Mutating a minibinder against a T9SS type A sorting domain-containing protein

The target was a T9SS type A sorting domain-containing protein from Flavobacteriaceae.

Target sequence: MKKILLIGFIISGFIGFCQQPDLLANTWYLQNVIINGANNSVPDNGEIGDNGDVYLNFLTPPYDFQTFACNGLSGSLSFNDVNSSFIVSDLGQTLASCAISANNDFEVLYFGLYWDNYSNPFTYNITSESNISTLIVTAVNGDQAIYGSARLHVEAFKMTDIKTYPNPVINELIVEKQNTTESLNLHVFNMNGQLIMSQSIHRKQMAINVSSLKSGVYFFVFEDTHSRKEIRKIIK

Starting binder sequence: MEYIPVKAFKEAKSKEEFLKEMPGYDENDPFGPIFIEAAEKSVKIIKKKGKKADLRELVKEFKEKYQKKVKELEKQ

Predicted complex (target, then binder):
Amino acid sequence: MKKILLIGFIISGFIGFCQQPDLLANTWYLQNVIINGANNSVPDNGEIGDNGDVYLNFLTPPYDFQTFACNGLSGSLSFNDVNSSFIVSDLGQTLASCAISANNDFEVLYFGLYWDNYSNPFTYNITSESNISTLIVTAVNGDQAIYGSARLHVEAFKMTDIKTYPNPVINELIVEKQNTTESLNLHVFNMNGQLIMSQSIHRKQMAINVSSLKSGVYFFVFEDTHSRKEIRKIIK
Amino acid sequence: MEYIPVKAFKEAKSKEEFLKEMPGYDENDPFGPIFIEAAEKSVKIIKKKGKKADLRELVKEFKEKYQKKVKELEKQ
């Protein structure tokens, strides 16, 4: 009963029932902000965000919600997994300015989605196609932010290929960095979105000791010095 | 870099309450008057409009005044 049911639960648990692990394991790149039904695309001038990419991260306490345009906007999250929603509390932002006024104007609009809905629930929905995910965050008044797991300028950027093996893993996961000398930060999350371990990846090839992990599915999230992320789903 | 909590702008019902929420506020430094003006304006808007208050323009104004003061002090 337990061995067969456990395998069935793990498989069923990932297909469309709980989206919190996928939400937490991606960097989300803003594509569109919809206010009163009107589309507002991210300005295409390279200054806003990280070289033109406005991004949203969820991974690291004390700022479980973090987004960056001209400023950082951050806060704490409370999840309700029954209806795929979150509330952002302790929300705040920095006081910088972009040089290009259109970027400052867009930031006011984009951050306004979260400012206006401080302490109100946001619902979220993630759909995936061909290893690219789309996140839609919807405020109570129907306003939305739409993000992708891939950058808007996809041809120009891929994080360094990261190879991980074996999968399934028993005791040691080998991590190989391709085409980069940068240190990466590894964060490992379980299916419930809990951070289980963190480790620096400072060499081209490293062994990660996973012997203490219980059998199950884990999200290994590799972050570079620019807060860009790559995810690997690893079975123990 | 200074950080402002949304809570102060959305919830504070008095100048004292607003300023208490501002970690960067110091009445004795050159930025103090900018924080005090923001507190007075924010409380007035919330008192008049309550939950319907739209404070985004006040936050934009505060950011602009703050950054102007930063540039003034850098010239000294």

All structures and binding effects described here were computed, and none was measured.

1. The first mutant combined F9N and F62L. Binder F9, in helix 1, had packed against target W115, and F62, in helix 4, against target L95. Predicted binding was greatly reduced. No reliable pose emerged, so contacts could not be compared, although a small polar asparagine would be a poor partner for a tryptophan ring.

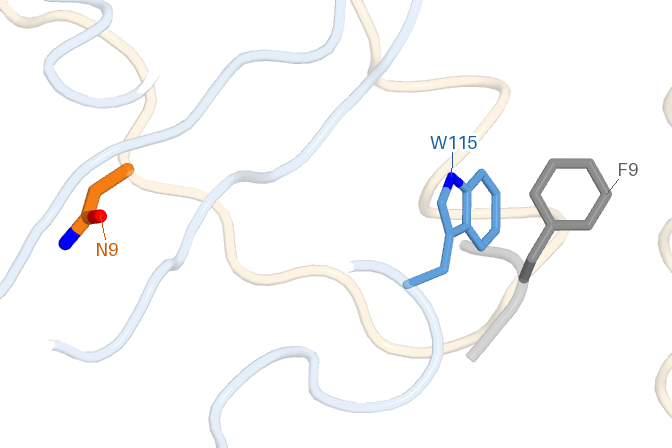
F9N beside target W115, with the mutant laid onto the earlier pose (old side chain gray, new one orange, target blue). Each close-up shows one of several predicted models, with close polar atoms joined by dashes; the text counts only contacts that most of the models share.

2. F62L was next paired with K63R in helix 4. Both old residues had touched target L95, and K63 had formed a salt bridge with target E107. Predicted binding improved, and this became the parent sequence. L62 and R63 kept those contacts, while R63 added packing on target A96 and N104 and a hydrogen bond to the N104 backbone. Binder F35 replaced E2 against L95. Arginine's broader polar head may have helped, but neither mutation was tested alone.

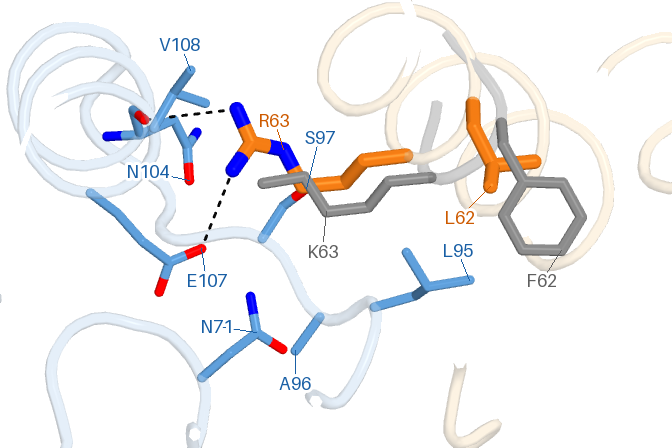
K63R and F62L near target L95, A96, N104 and E107.

3. F9L and L62I changed the residues lying against target W115 and L95, respectively. Predicted binding was reduced. Both replacements still reached their partners, so any explanation was subtle: leucine may have covered the tryptophan less well, or the β-branched isoleucine may have suited the helix less.

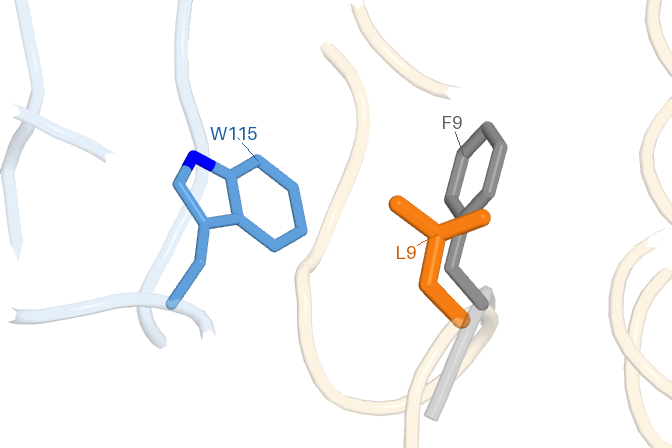
F9L beside target W115.

4. K7R and R56N came together. Binder K7 had only grazed target L91 and Y118, whereas R56, in helix 4, had packed on target V108 and G112 and paired with D116. The mutant showed reduced predicted binding. R7 gained a salt bridge to target D90, but N56 retained only the V108 contact. Losing the long, charged side chain at 56 probably outweighed that gain.

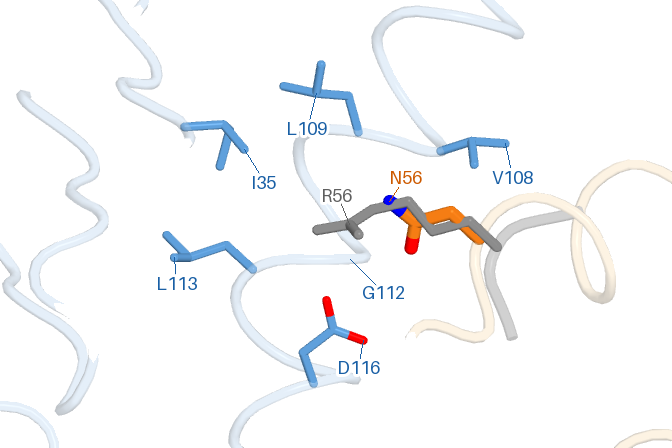
R56N near target V108, G112 and D116.

5. Y3I replaced a tyrosine in the binder's N-terminal loop that had packed on target G92 and Q93 and hydrogen-bonded to the G92 backbone. Predicted binding was essentially unchanged, and the parent sequence was kept. I3 touched only G92, suggesting that the tyrosine's extra contacts contributed little.

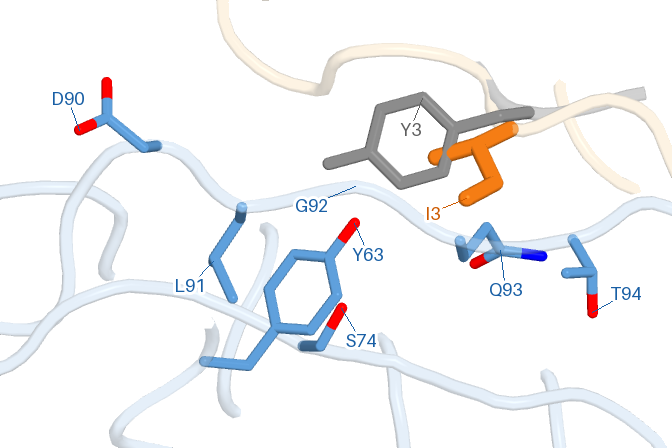
Y3I near target G92 and Q93.

6. D54S altered the loop before helix 4, where the binder's aspartate had sat close to target D116. This improved predicted binding and gave a new parent sequence. S54 hydrogen-bonded to D116, and binder E2 regained its packing on target L95. Exchanging a repulsion between like charges for a hydrogen bond was the likely benefit.

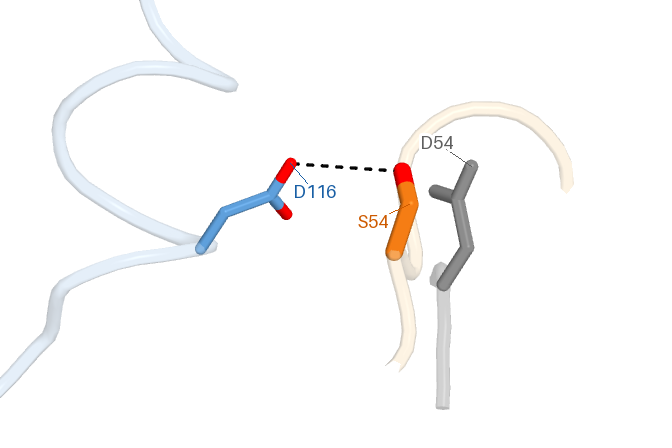
D54S beside target D116.

7. L62V and Y66R changed two helix 4 residues that had both packed on target L95. A large reduction in predicted binding followed. V62 scarcely reached L95. R66 still packed there and hydrogen-bonded to its backbone, but binder Q67 lost its own bond to that backbone, and E2 lost its packing. Together the mutations probably thinned the hydrophobic cover around the target leucine.

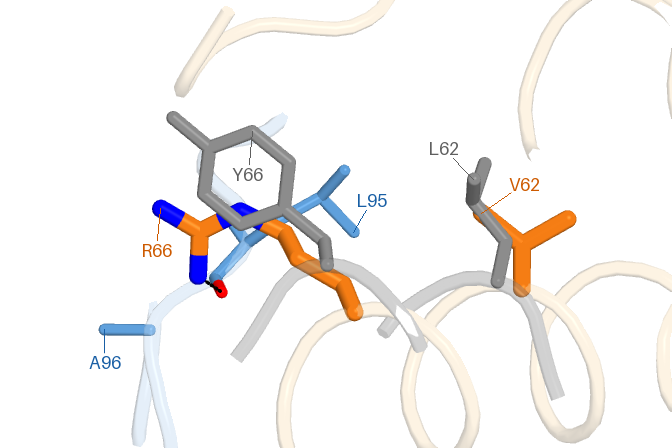
Y66R and L62V near target L95 and A96.

8. S54K replaced the serine that had hydrogen-bonded to target D116. Predicted binding was reduced. Despite its complementary charge, K54 made only glancing contact with D116. The site seemed to favor a short hydrogen-bond donor over a long, flexible cation.

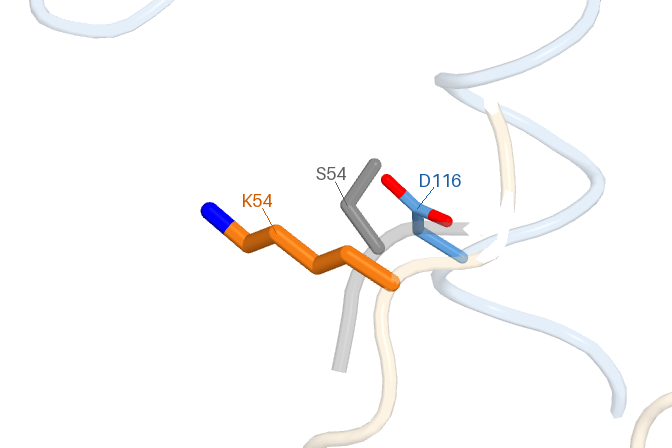
S54K beside target D116.

9. F9H, on its own, changed the phenylalanine resting on target W115. Predicted binding dropped sharply. H9 made no stable contact with the target, and nearby packing also disappeared, between binder I4 and W115 and between binder V6 and target Y118. Histidine was probably too small and polar to hold this hydrophobic cluster together, which would also fit the earlier mutant containing F9N.

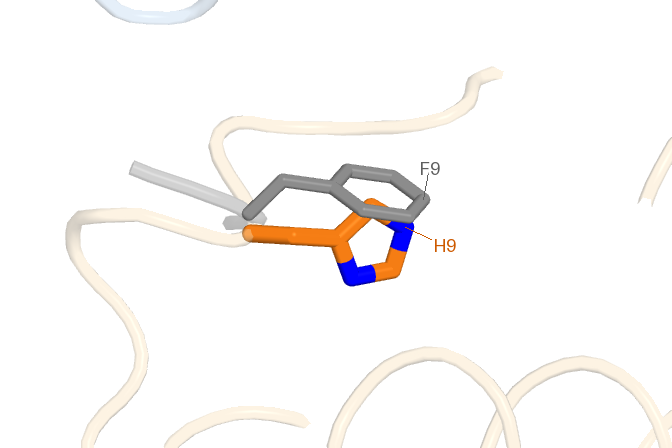
F9H, with the earlier binder laid onto the mutant's pose.

10. K7A was combined with V59I. Binder K7 had lightly brushed target L91 and Y118, and V59, in helix 4, had packed on target W115. The pair reduced predicted binding. A7 took over the Y118 contact from binder V6, which now touched target G92, while I59 stayed on W115. These small rearrangements did not clearly explain the result.

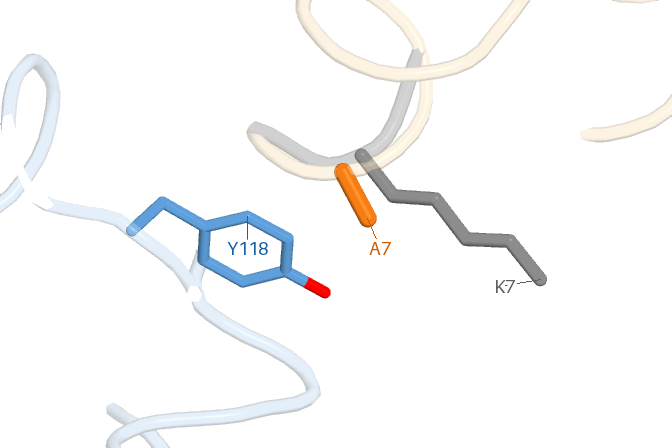
K7A beside target Y118.

11. V6P came with S54D. Binder V6 had formed a backbone hydrogen bond with target L91 and packed on L91, W115 and Y118, while S54 had bonded to target D116. Predicted binding was severely reduced, and the model found no trustworthy pose. Proline has no amide hydrogen and could have disrupted the backbone pairing, while aspartate presumably restored the repulsion with D116.

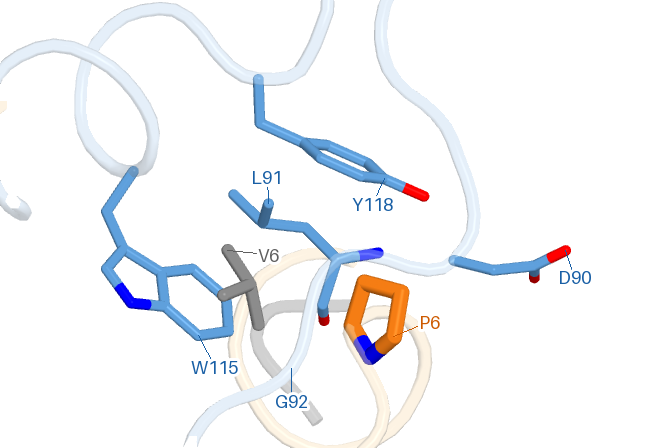
V6P near target L91, W115 and Y118.

12. F9W and Q67R lay on different helices. Binder F9 had packed on target W115, while Q67 had hydrogen-bonded to the target L95 backbone and touched A96 and S97. Predicted binding was much reduced. W9 still met W115, but R67 only skimmed S97. Binder I4 lost its packing on target Q93, and R63 its packing on target L95 and N104, despite an added hydrogen bond to N104. Either larger side chain might have disturbed the fit.

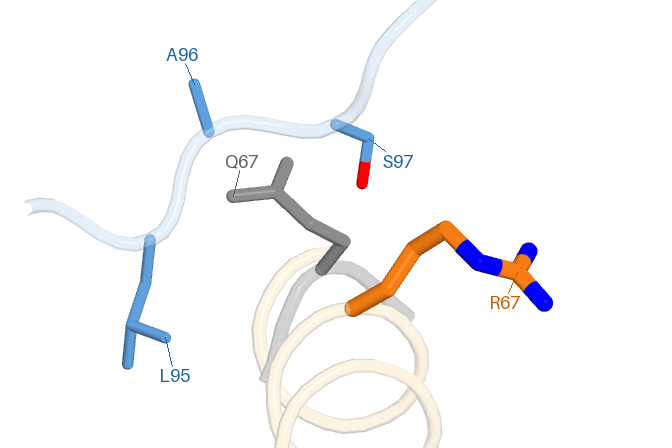
Q67R near target L95, A96 and S97.

13. K60Y and Y66L both fell in helix 4. K60 had formed a salt bridge with target D105 and packed on V108, and Y66 had packed on target L95. The result was a steep reduction in predicted binding. Y60 kept V108 and hydrogen-bonded to target Q93 and E107, but the salt bridge was gone. L66 hardly reached L95, and binder L62 and L55 lost their packing on target L95 and W115, respectively. The new polar contacts apparently could not offset these losses.

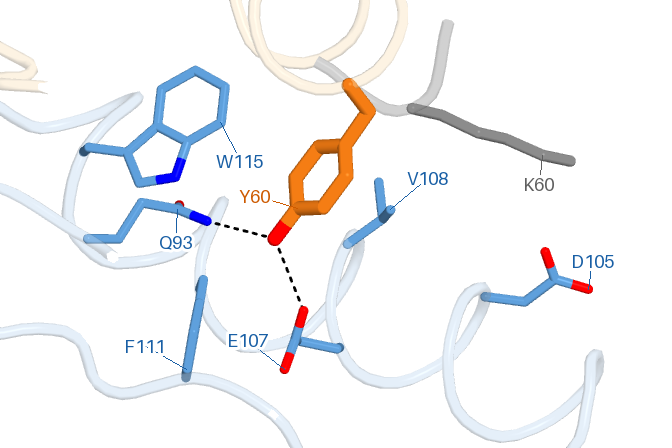
K60Y near target Q93, D105, E107 and V108.

14. E2N changed an N-terminal loop residue that had packed on target L95 and shared a backbone hydrogen bond with it. Predicted binding was improved, and the mutant became the parent sequence. N2 itself only brushed target Q93, T94 and L95. Farther away, binder L55 gained a backbone hydrogen bond to target D116, and R56 bonded to the target L109 backbone. Removing a negative charge may have suited this acidic target surface, but the local contacts did not explain the gain.

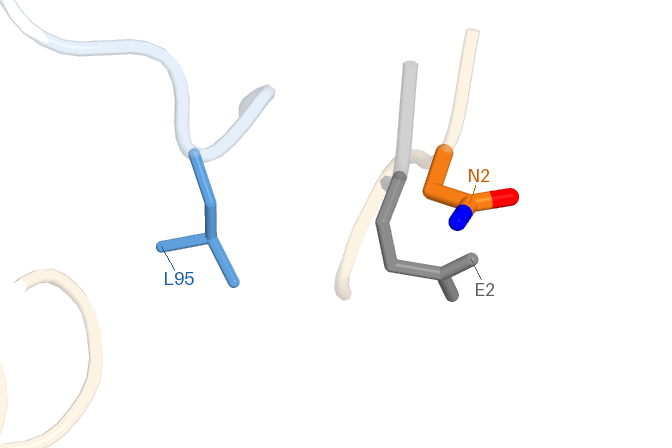
E2N beside target L95.

15. G32A was paired with R56K. Binder G32, in helix 3, had made no lasting target contact. R56 had packed on target I35, V108, L109 and G112, bonded to the L109 backbone and formed a salt bridge with D116. Predicted binding was strongly reduced. A32 stayed clear of the target. K56 kept the salt bridge but lost I35 and L109, and binder L55 stopped packing on target W115, pointing to position 56 as the likelier cause.

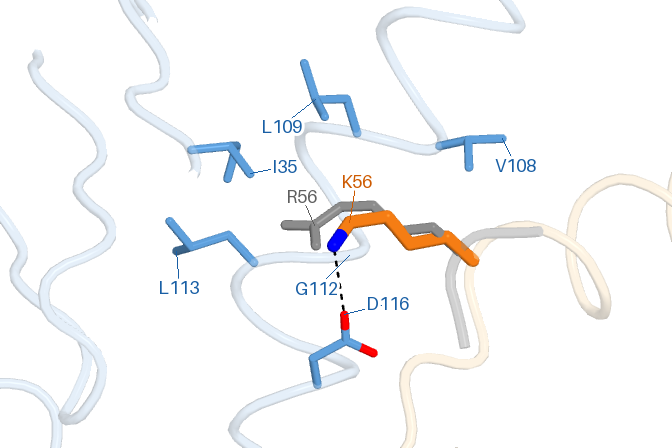
R56K near target I35, V108, L109, G112 and D116.

16. R56K was then tested alone, replacing the same arginine between target I35, V108, L109, G112 and D116. Again predicted binding was greatly reduced, so this mutation was sufficient without G32A. The salt bridge survived, but the contacts with I35 and L109 and the packing of binder L55 on target W115 did not. Charge alone was evidently not enough, and arginine's reach and flat, hydrogen-bonding guanidinium probably mattered too.

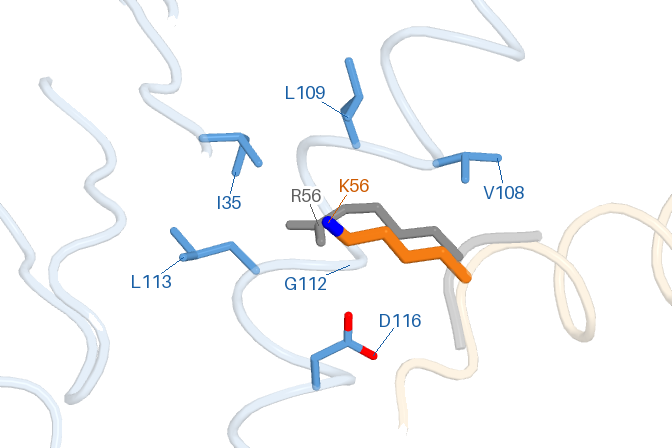
R56K alone near target I35, V108, L109, G112 and D116.

The best design was mutant 14, which carried E2N, D54S, F62L and K63R. Its predicted binding was greatly improved over the start, and its interface was modelled with confidence.

Final binder sequence: MNYIPVKAFKEAKSKEEFLKEMPGYDENDPFGPIFIEAAEKSVKIIKKKGKKASLRELVKELREKYQKKVKELEKQ

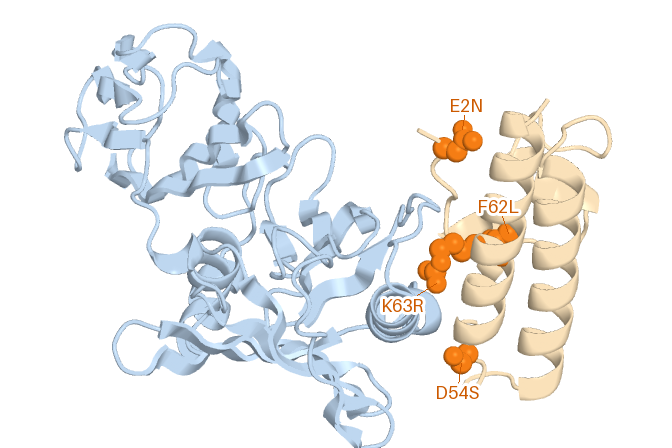
The final complex, with the target pale blue, the binder pale orange and the mutated side chains as orange spheres.

The predictions favored hydrophobic cover for two target residues. W115 was met by binder I4, V6, F9, L55 and V59, and L95 by binder I4, F35, L62, R63 and Y66. Every mutant that replaced F9 or Y66 did worse, although only F9H was tested alone. Leucine served at 62, whereas paired mutants with valine or isoleucine there fared poorly. Backbone hydrogen bonds from binder I4, V6 and Q67 reached target Q93, L91 and L95, respectively, which argued for keeping glutamine at 67 and avoiding proline at 6. Position 3 tolerated isoleucine in place of tyrosine.

Along the target's acidic helix, the predictions favored long basic side chains: binder R56 at D116, K60 at D105 and R63 at E107. The clearest preference was for arginine at 56, where even lysine fell far short. Neutral polar residues did best at 2 and 54, with serine at 54 preferred to both aspartate and lysine. Overall, the models argued against placing negative charge beside target D116, putting polar residues at binder position 9, or shortening the side chains that surrounded target L95 beyond leucine at 62.